Target, a DUF306 domain-containing protein from Helicobacter: MNLKYFFLSGMLGALVIGCGNAQDIQRDIMAKWTLNTLSDGHKEINVGLSEHNAFIHFESDKGFYGNAGCNNFFGNYQIQANTLIVGGAGMTRMMCAPESMEVEDALMRILSDGNTSAYISGNNLILQKGNIKAVFSR

Starting nanobody (VHH), numbered sequentially along the chain: QVQLVEYGGGSVQAGGYLRLSCVASGSLSSFFLLGWYRQAPGKERELVASIINYDTTAYADSVKGRFTISRDNAKNTVYLQMNSLKPEDTAVYYCAAITRGGTSFDYWGQGTQVTVSS

Here is the predicted structure of the unmutated complex.
């Protein structure tokens, strides 16, 4: 163990602690977020084929809802650090065009019960679960 | 307990219109998601329109552009405006709802008959 050349990145990390948390996701997530891009880890899914863009709206009462291109969806959420914890997720069950169903299937995997990585930068929200990544804007 | 009651069914000729109403006995604002289902003879019940809050609507492809769902919380009523009706729209129409925190349609009206003749 050599102590003489120890770059404690933790000392630089301590300086970041005082910069304010740009990741105050709990406060900043409460908006309507329109889906811009969606990837399943192999390809970008075409989100632009419907008259309505998919969106998600997070409410102050810990609920979320939106439209996945065809069907309406809903659920409950909690924020812990950079994690969106989803519970009680559900969706209406109309049959729709295949391209809308592809968007819906991927988006609902991100919003299934469990933990989803969440990151907000300016007007962008990035949700990721497994290989599925969605980028939204407000 | 809250009850849902449908009004406005009837018989019309193809190309006609009807407006269905679903009146809640309690406050409509306690419902998170409201929908209109229909069931034609010998067919499974299908969701044709839904609304969350006042502006998040969705429609089955078979009715898109012809049907419009809306709600008026002051009147405790959800509406289905049905235009350009076709014989295949003939069905019993049901109002249904999910409360906030719910995961399924647990509240149903008794239904109203819509008949569209050629």
């Amino acid at each position: 163990m050599n102590l003489k050349y120890f770059f404690l990145s933790g000392m630089l990390g301590a300086l970041v602690i005082g910069c304010g948390n740009a990741q105050d996701i709990q406060r900043d997530i409460m908006a309507k977020w329109t889906l811009n891009t969606l990837s399943d880890g192999h390809k970008e899914i075409n989100v632009g084929l419907s008259e309505h863009n998919a969106f998600i709206h997070f409410e102050s009462d810990k609920g979320f809802y939106g439209n996945a291109g065809c069907n309406n969806f809903f659920g409950n959420y909690q924020i812990q650090a950079n994690t969106l914890i989803v519970g009680g997720a559900g969706m209406t069950r109309m049959m729709c065009a295949p391209e809308s169903m592809e968007v819906e299937d991927a988006l609902m995997r991100i919003l299934s019960d469990g933990n989803t990585s969440a990151y907000i930068s300016g007007n962008n929200l990035i949700l990721q679960k497994g290989n599925i990544k969605a980028v939204f804007s407000r | 307990q809250v009850q849902l009651v449908e009004y406005g069914g009837g018989s019309v000729q193809a190309g006609g219109y009807l407006r269905l109403s679903c009146v809640a006995s309690g406050s409509l604002s306690s419902f998170f998601l409201l929908g209109w289902y229909r069931q034609a003879p010998g067919k499974e019940r299908e969701l044709v329109a839904s609304i969350i809050n006042y502006d998040t609507t969705a429609y089955a492809d078979s009715v898109k552009g012809r049907f419009t769902i809306s709600r008026d919380n002051a009147k405790n009523t959800v509406y289905l405006q049905m235009n350009s009706l076709k014989p295949e729209d003939t069905a019993v129409y049901y109002c249904a709802a999910i409360t906030r925190g719910g995961t399924s349609f647990d509240y149903w009206g008794q239904g109203t008959q819509v008949t569209v003749s050629s």

All structures and outcomes below were computed rather than measured, and they remain unverified predictions.

## Design 1

Ile52Ser was combined with Arg100Asp. In CDR2, Ile52 had rested against target Tyr65 and Asn72; in CDR3, Arg100 had formed salt bridges with target Glu59 and Asp61. With both substitutions, the binder ended up with far worse predicted binding and no reliable placement. Lost hydrophobic surface, a negative charge facing two acids, or both could have been responsible.

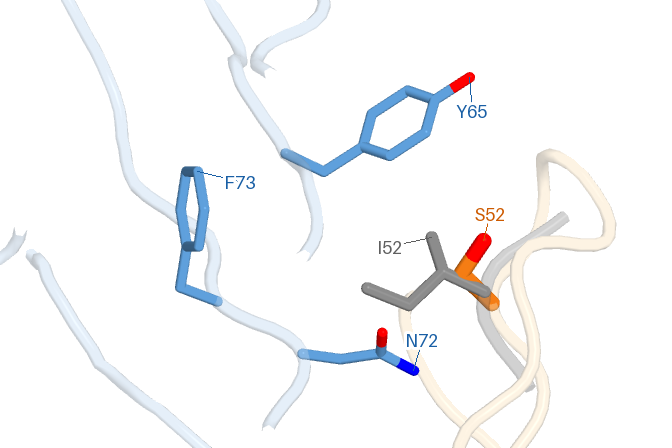
Ile52Ser overlaid on the earlier pose near target Tyr65 and Asn72, with the old side chain gray, the new one orange and target residues blue. Each close-up shows one of several predicted models, with close polar atoms joined by dashes; the description keeps to bonds found in a majority of the models.

## Design 2

Ala58Phe replaced a CDR2 residue that had grazed target Asn67, Cys70, Asn72 and Met94. Benchmarked against the current lead, still the starting nanobody, it ranked far lower for predicted binding. Its position on the target was uncertain. A rigid ring may have fitted poorly among these partly polar neighbors.

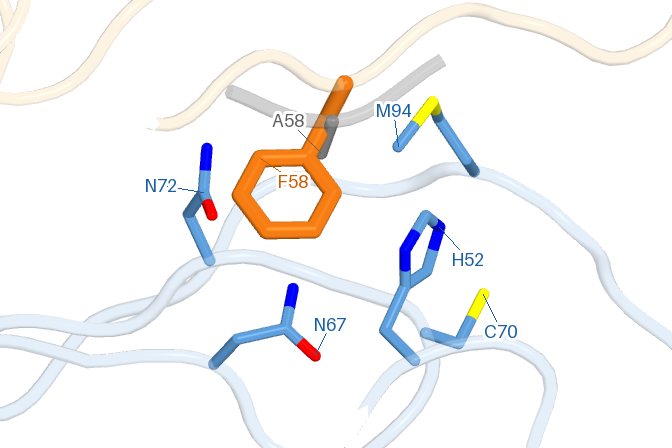
Ala58Phe near target Asn67, Cys70, Asn72 and Met94.

## Design 3

Phe32Trp was paired with Ser50Gly. Phe32 in CDR1 had leaned on target Tyr65 and Phe74, and Ser50 in CDR2 had hydrogen-bonded to target Asn72. The predicted effect was much weaker binding, and no dependable complex emerged. Tryptophan may have crowded the aromatic patch, while glycine removed the bonding hydroxyl; their effects could not be separated.

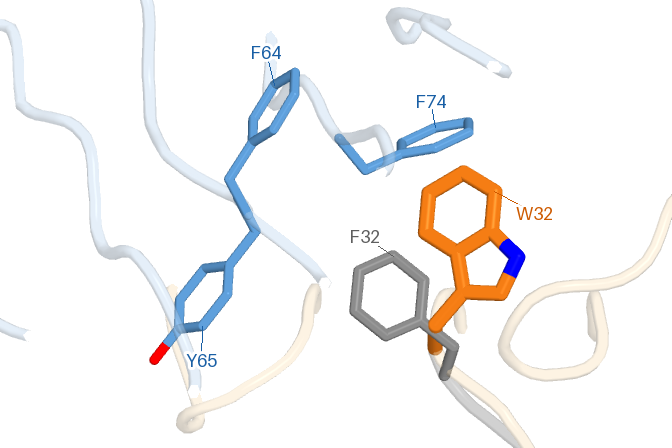
Phe32Trp overlaid on the earlier pose near target Tyr65 and Phe74.

## Design 4

Ile98Gly and Arg100Gly changed two CDR3 residues that had contacted target Phe74 and the Glu59/Asp61 pair, respectively. So edited, the binder was expected to bind far less strongly, and its docking was unresolved. Two glycines removed both side chains and probably loosened the loop.

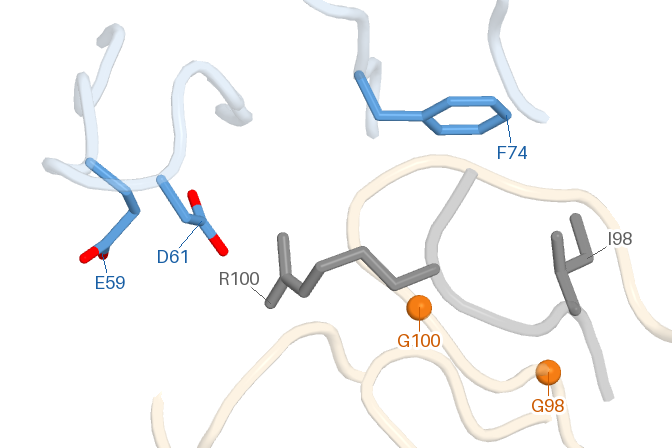
Ile98Gly and Arg100Gly near target Glu59, Asp61 and Phe74.

## Design 5

Ser50Gln alone replaced the serine bonded to target Asn72. Predicted binding ended up far worse, with no trustworthy pose. Glutamine can also form hydrogen bonds, but was perhaps too long for this site.

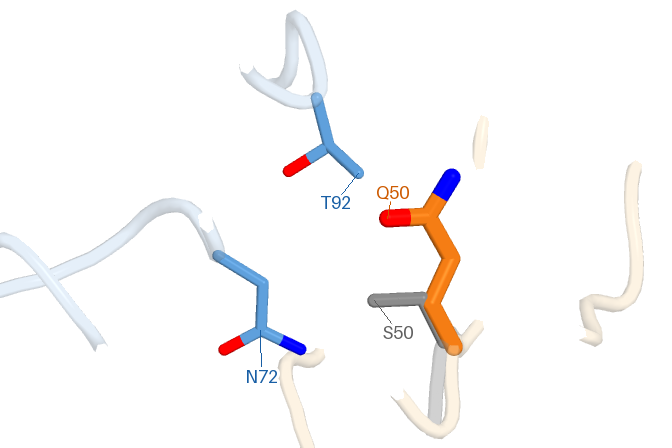
Ser50Gln overlaid on the earlier pose near target Asn72 and Thr92.

## Design 6

Leu33Pro changed a CDR1 residue that had lain against target Phe74 and Thr92. Against the current lead, it ranked far lower for predicted binding and could not be placed with confidence. Proline probably sacrificed leucine's hydrophobic reach and strained the backbone.

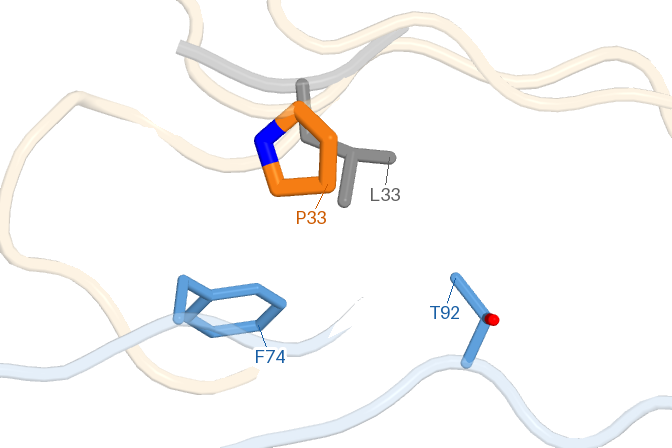
Leu33Pro near target Phe74 and Thr92.

## Design 7

Ile51Ala shortened a CDR2 residue that had only brushed target Asn72. The predicted effect was weaker binding. Alanine kept the same faint contact, so the interface offered no explanation; the larger side chain may have supported the loop from within.

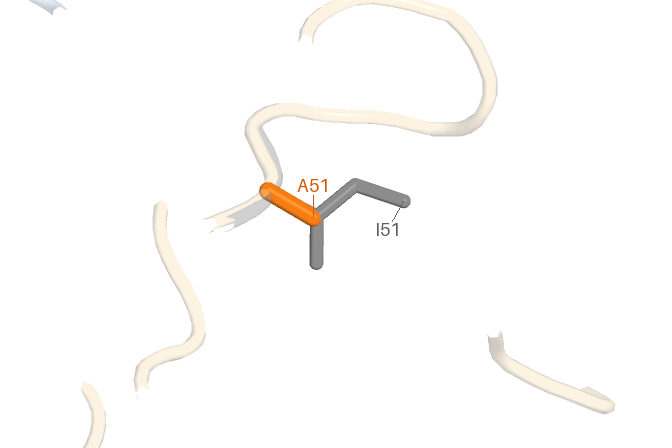
Ile51Ala, with no target residue close enough to draw.

## Design 8

Ser50Gln returned alongside Tyr59Met in CDR2. Ser50 had bonded to target Asn72, and Tyr59 had skimmed target Met94. This binder was predicted to bind far less strongly, without a credible pose. Ser50Gln had done likewise alone, so little could be learned about the methionine.

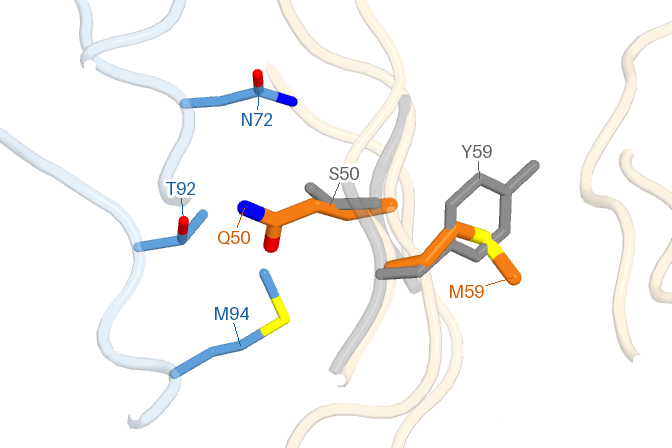
Ser50Gln and Tyr59Met overlaid on the earlier pose near target Asn72, Thr92 and Met94.

## Design 9

Ala58Val was combined with Tyr59Asn. Both original residues had lightly touched target Met94, with Ala58 also near target Asn67, Cys70 and Asn72. Modelled binding ended up far worse, and the placement was unreliable. Those faint contacts explained little, though branching near the backbone or loss of the tyrosine ring might have disturbed CDR2.

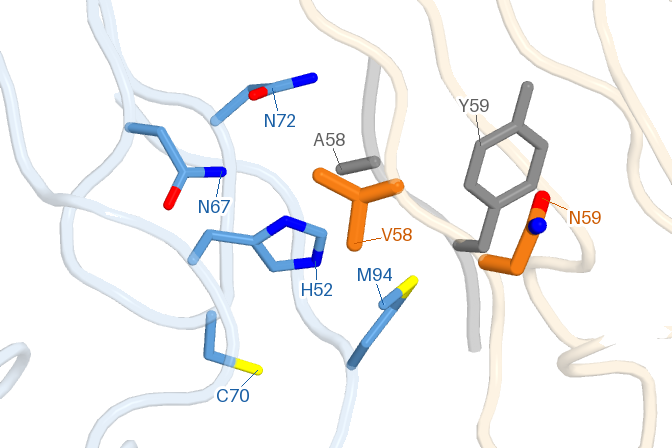
Ala58Val and Tyr59Asn near target Asn67, Cys70, Asn72 and Met94.

## Design 10

Phe32Ile was paired with Ser50Asp, altering the ring that had met target Tyr65 and Phe74 and the hydroxyl that had bonded to target Asn72. Benchmarked against the current lead, the variant ranked higher for predicted binding, and both substitutions were carried forward.

Ile32 retained only the Phe74 contact, Asp50 kept the Asn72 hydrogen bond, and binder Ile52 newly reached Phe74. Binder Arg100 lost both salt bridges, suggesting that they were dispensable here. A smaller hydrophobe and a short, charged hydrogen-bond acceptor may have seated the loops better, but neither could be credited alone.

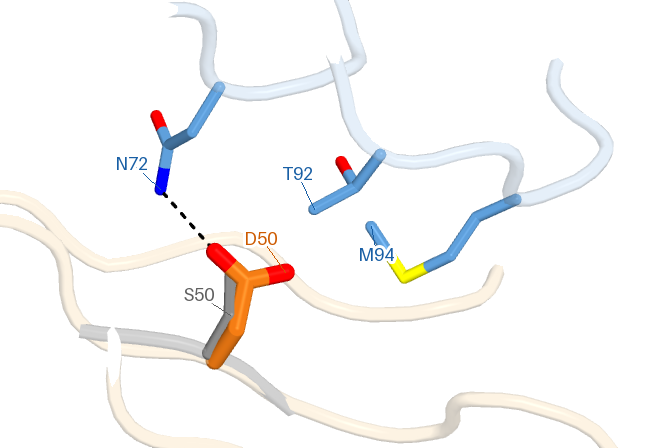
Ser50Asp near target Asn72, Thr92 and Met94.

## Design 11

Ala58Arg replaced the alanine lying loosely beside target Asn67, Cys70, Asn72 and Met94. Predicted binding was neither stronger nor weaker, and the current lead stayed.

Arg58 contacted target His52, Asn71 and Asn72, and hydrogen-bonded to Asn71, Thr92 and the Cys70 backbone. The pose shifted: binder Asp55 gained a salt bridge to target Lys32, while binder Leu33, Ile52 and Thr56 lost contact with target Thr92, Phe74 and Phe55, respectively. Gains and losses may have cancelled. Size alone evidently had not explained Ala58Phe, since this long, flexible, polar side chain was accommodated.

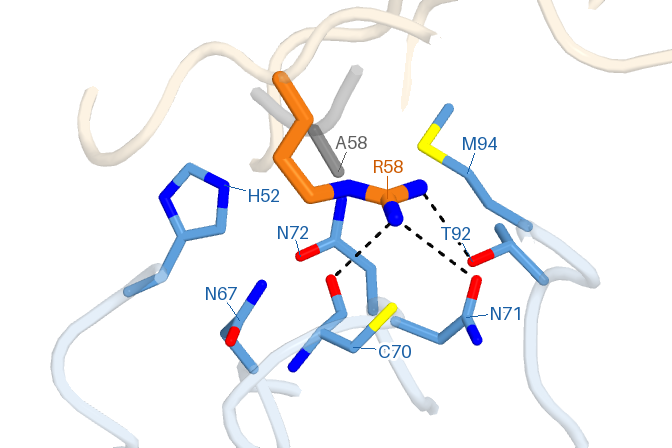
Ala58Arg among target His52, Cys70, Asn71, Asn72 and Thr92.

## Design 12

Ile52Phe changed the residue now nestled against target Tyr65, Asn72 and Phe74. With this substitution, the binder was expected to bind far less strongly, and no convincing pose was found. The ring was probably too bulky for the space beside the two target aromatics.

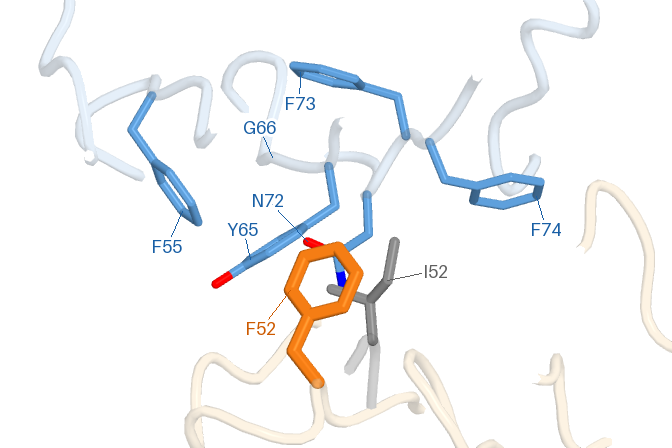
Ile52Phe near target Tyr65, Asn72 and Phe74.

## Design 13

Ile52Arg replaced the same isoleucine between target Tyr65, Asn72 and Phe74. Predicted binding ended up far worse, with the docking left uncertain. A long, charged side chain presumably suited this largely hydrophobic site poorly.

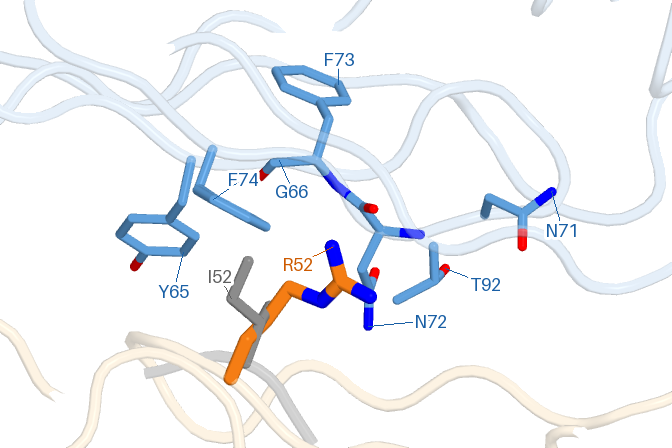
Ile52Arg overlaid on the earlier pose near target Tyr65, Asn72 and Phe74.

## Design 14

Ile52Leu put an isomer in place of the residue touching target Tyr65, Asn72 and Phe74. Compared with the current lead, it ranked lower for predicted binding. Leu52 met target Tyr65, Gly66 and Asn72 but missed Phe74, which binder Leu33 also lost. With size and hydrophobicity conserved, isoleucine's branching appeared to matter.

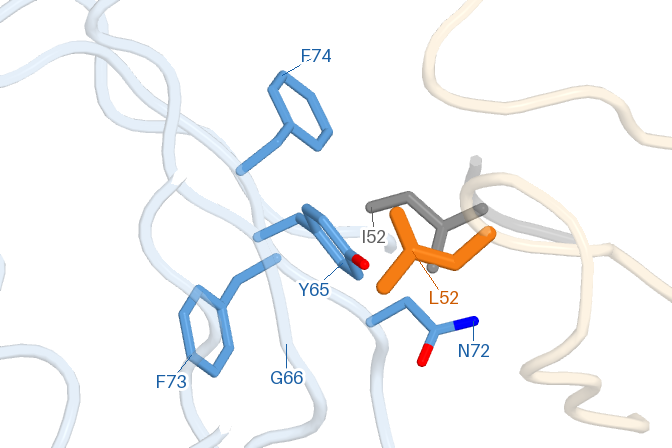
Ile52Leu near target Tyr65, Gly66, Asn72 and Phe74.

## Design 15

Leu33Arg and Ile52Pro changed two residues that had shared target Phe74, with Leu33 also touching target Thr92, and Ile52 target Tyr65 and Asn72. The expected effect was much weaker binding, and the complex was poorly defined. Either a charge against the aromatic patch or a proline constraining CDR2 could have accounted for it.

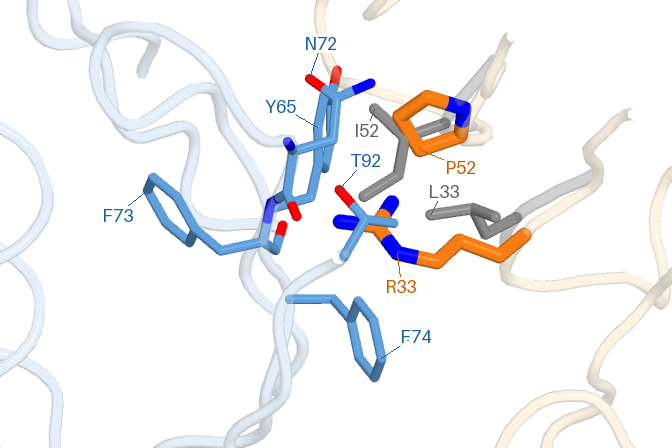
Leu33Arg and Ile52Pro overlaid on the earlier pose near target Tyr65, Asn72, Phe74 and Thr92.

## Design 16

Ile51His changed a residue with no consistent target contact in the current lead. So edited, the binder was predicted to bind more strongly, and His51 was carried forward.

His51 made no lasting contact either, but its neighbors rearranged. Binder Asp55 gained a salt bridge to target Lys32 and took over the target Phe55 contact from binder Thr56. Binder Ile32 reached target Tyr65, while binder Leu33 and Ile52 lost target Thr92 and Phe74, respectively. Taken with Ile51Ala, this suggested that a sizeable side chain here acted indirectly by positioning CDR2.

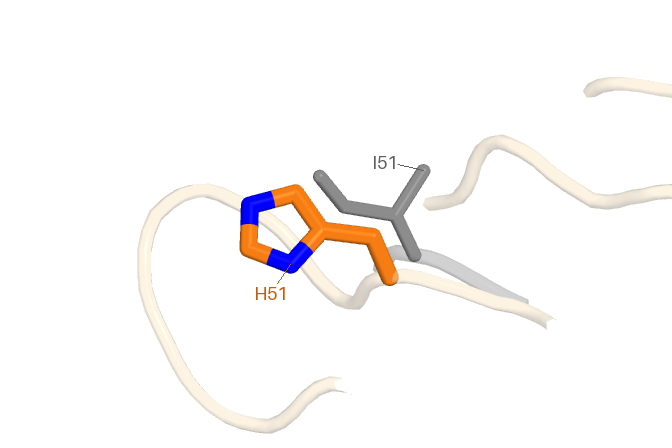
Ile51His, with no target residue near enough to show.

## Design 17

Ile98Val removed one carbon from the CDR3 residue resting on target Phe74. The binder ended up with better predicted binding and became the current lead. Val98 kept that contact, binder Ile52 regained Phe74, and binder Thr103 and Phe105 picked up target Ala89 and Thr92, respectively. The shorter hydrophobe may have let CDR3 settle closer.

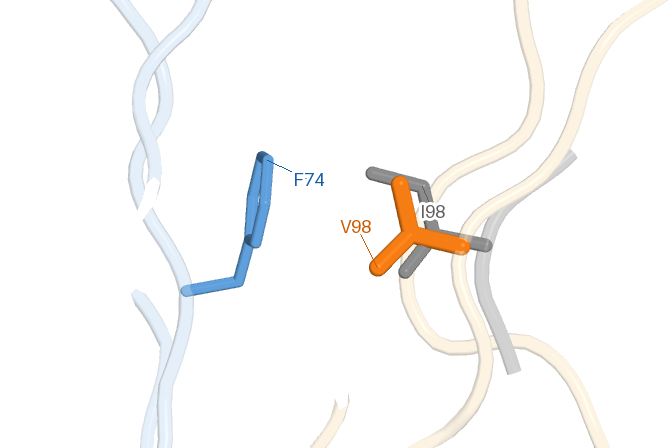
Ile98Val beside target Phe74.

## Design 18

Phe105Tyr added a hydroxyl to the CDR3 ring lying against target Thr92. Benchmarked against the current lead, it ranked about equally for predicted binding and was not kept. Tyr105 only grazed Thr92, and binder Asp55 lost a hydrogen bond to target Tyr65. The hydroxyl seemed to offer no advantage.

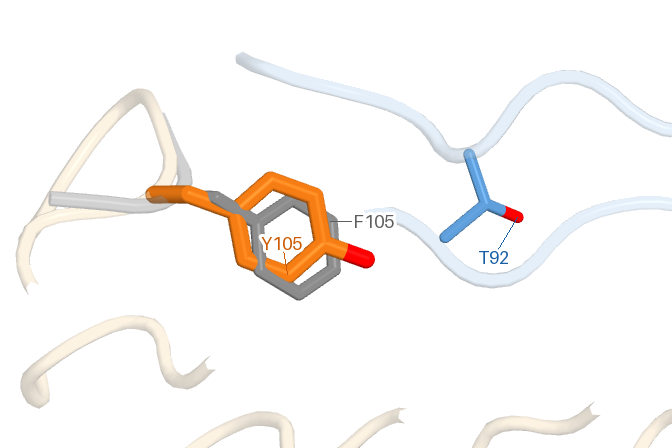
Phe105Tyr beside target Thr92.

## The final design

Design 17 was the best overall, carrying Phe32Ile, Ser50Asp, Ile51His and Ile98Val. Its predicted binding was far better than the starting nanobody's, and its interface was modelled with confidence.

Final sequence: QVQLVEYGGGSVQAGGYLRLSCVASGSLSSFILLGWYRQAPGKERELVADHINYDTTAYADSVKGRFTISRDNAKNTVYLQMNSLKPEDTAVYYCAAVTRGGTSFDYWGQGTQVTVSS

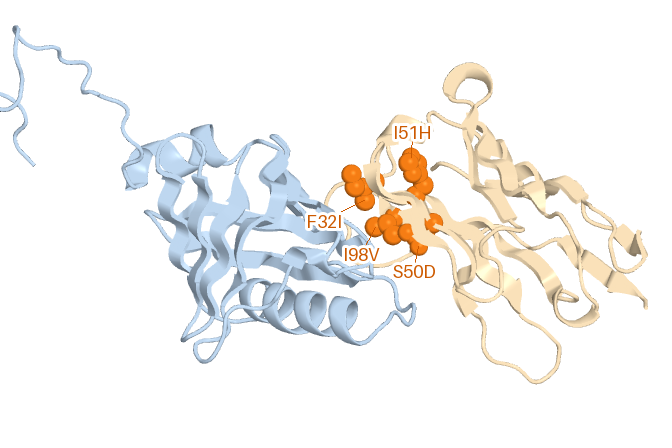
The whole final complex, with the target pale blue, the binder pale orange and the side chains that differ from the start as orange spheres.

## What the predictions favored

The predictions favored aliphatic side chains around target Phe74: binder Ile32, Leu33, Ile52 and Val98, with Ile32 and Ile52 also covering target Tyr65. Position 52 preferred isoleucine even over leucine. Target Asn72 was best served by a short polar residue at binder position 50 and a backbone hydrogen bond from binder Thr56, while histidine at binder position 51 appeared to help indirectly.

Around this core, binder Leu47, Ala58 and Phe105 covered the target's Thr92/Met94 loop, and binder Asn53 and Asp55 hydrogen-bonded to target Tyr65. Binder Asp55, Lys64 and Arg100 formed salt bridges with target Lys32, Glu51 and Glu59, respectively, though their individual value was not isolated.

The predictions disfavored phenylalanine or arginine at binder position 52, glutamine at 50, proline at 33, alanine at 51 and phenylalanine at 58. Glycines in CDR3 and an acid at 100 also fared badly, but were tested only in pairs of substitutions. Extra hydrogen bonds from Arg58 brought no predicted gain; a close fit around target Tyr65, Asn72 and Phe74 appeared to matter more.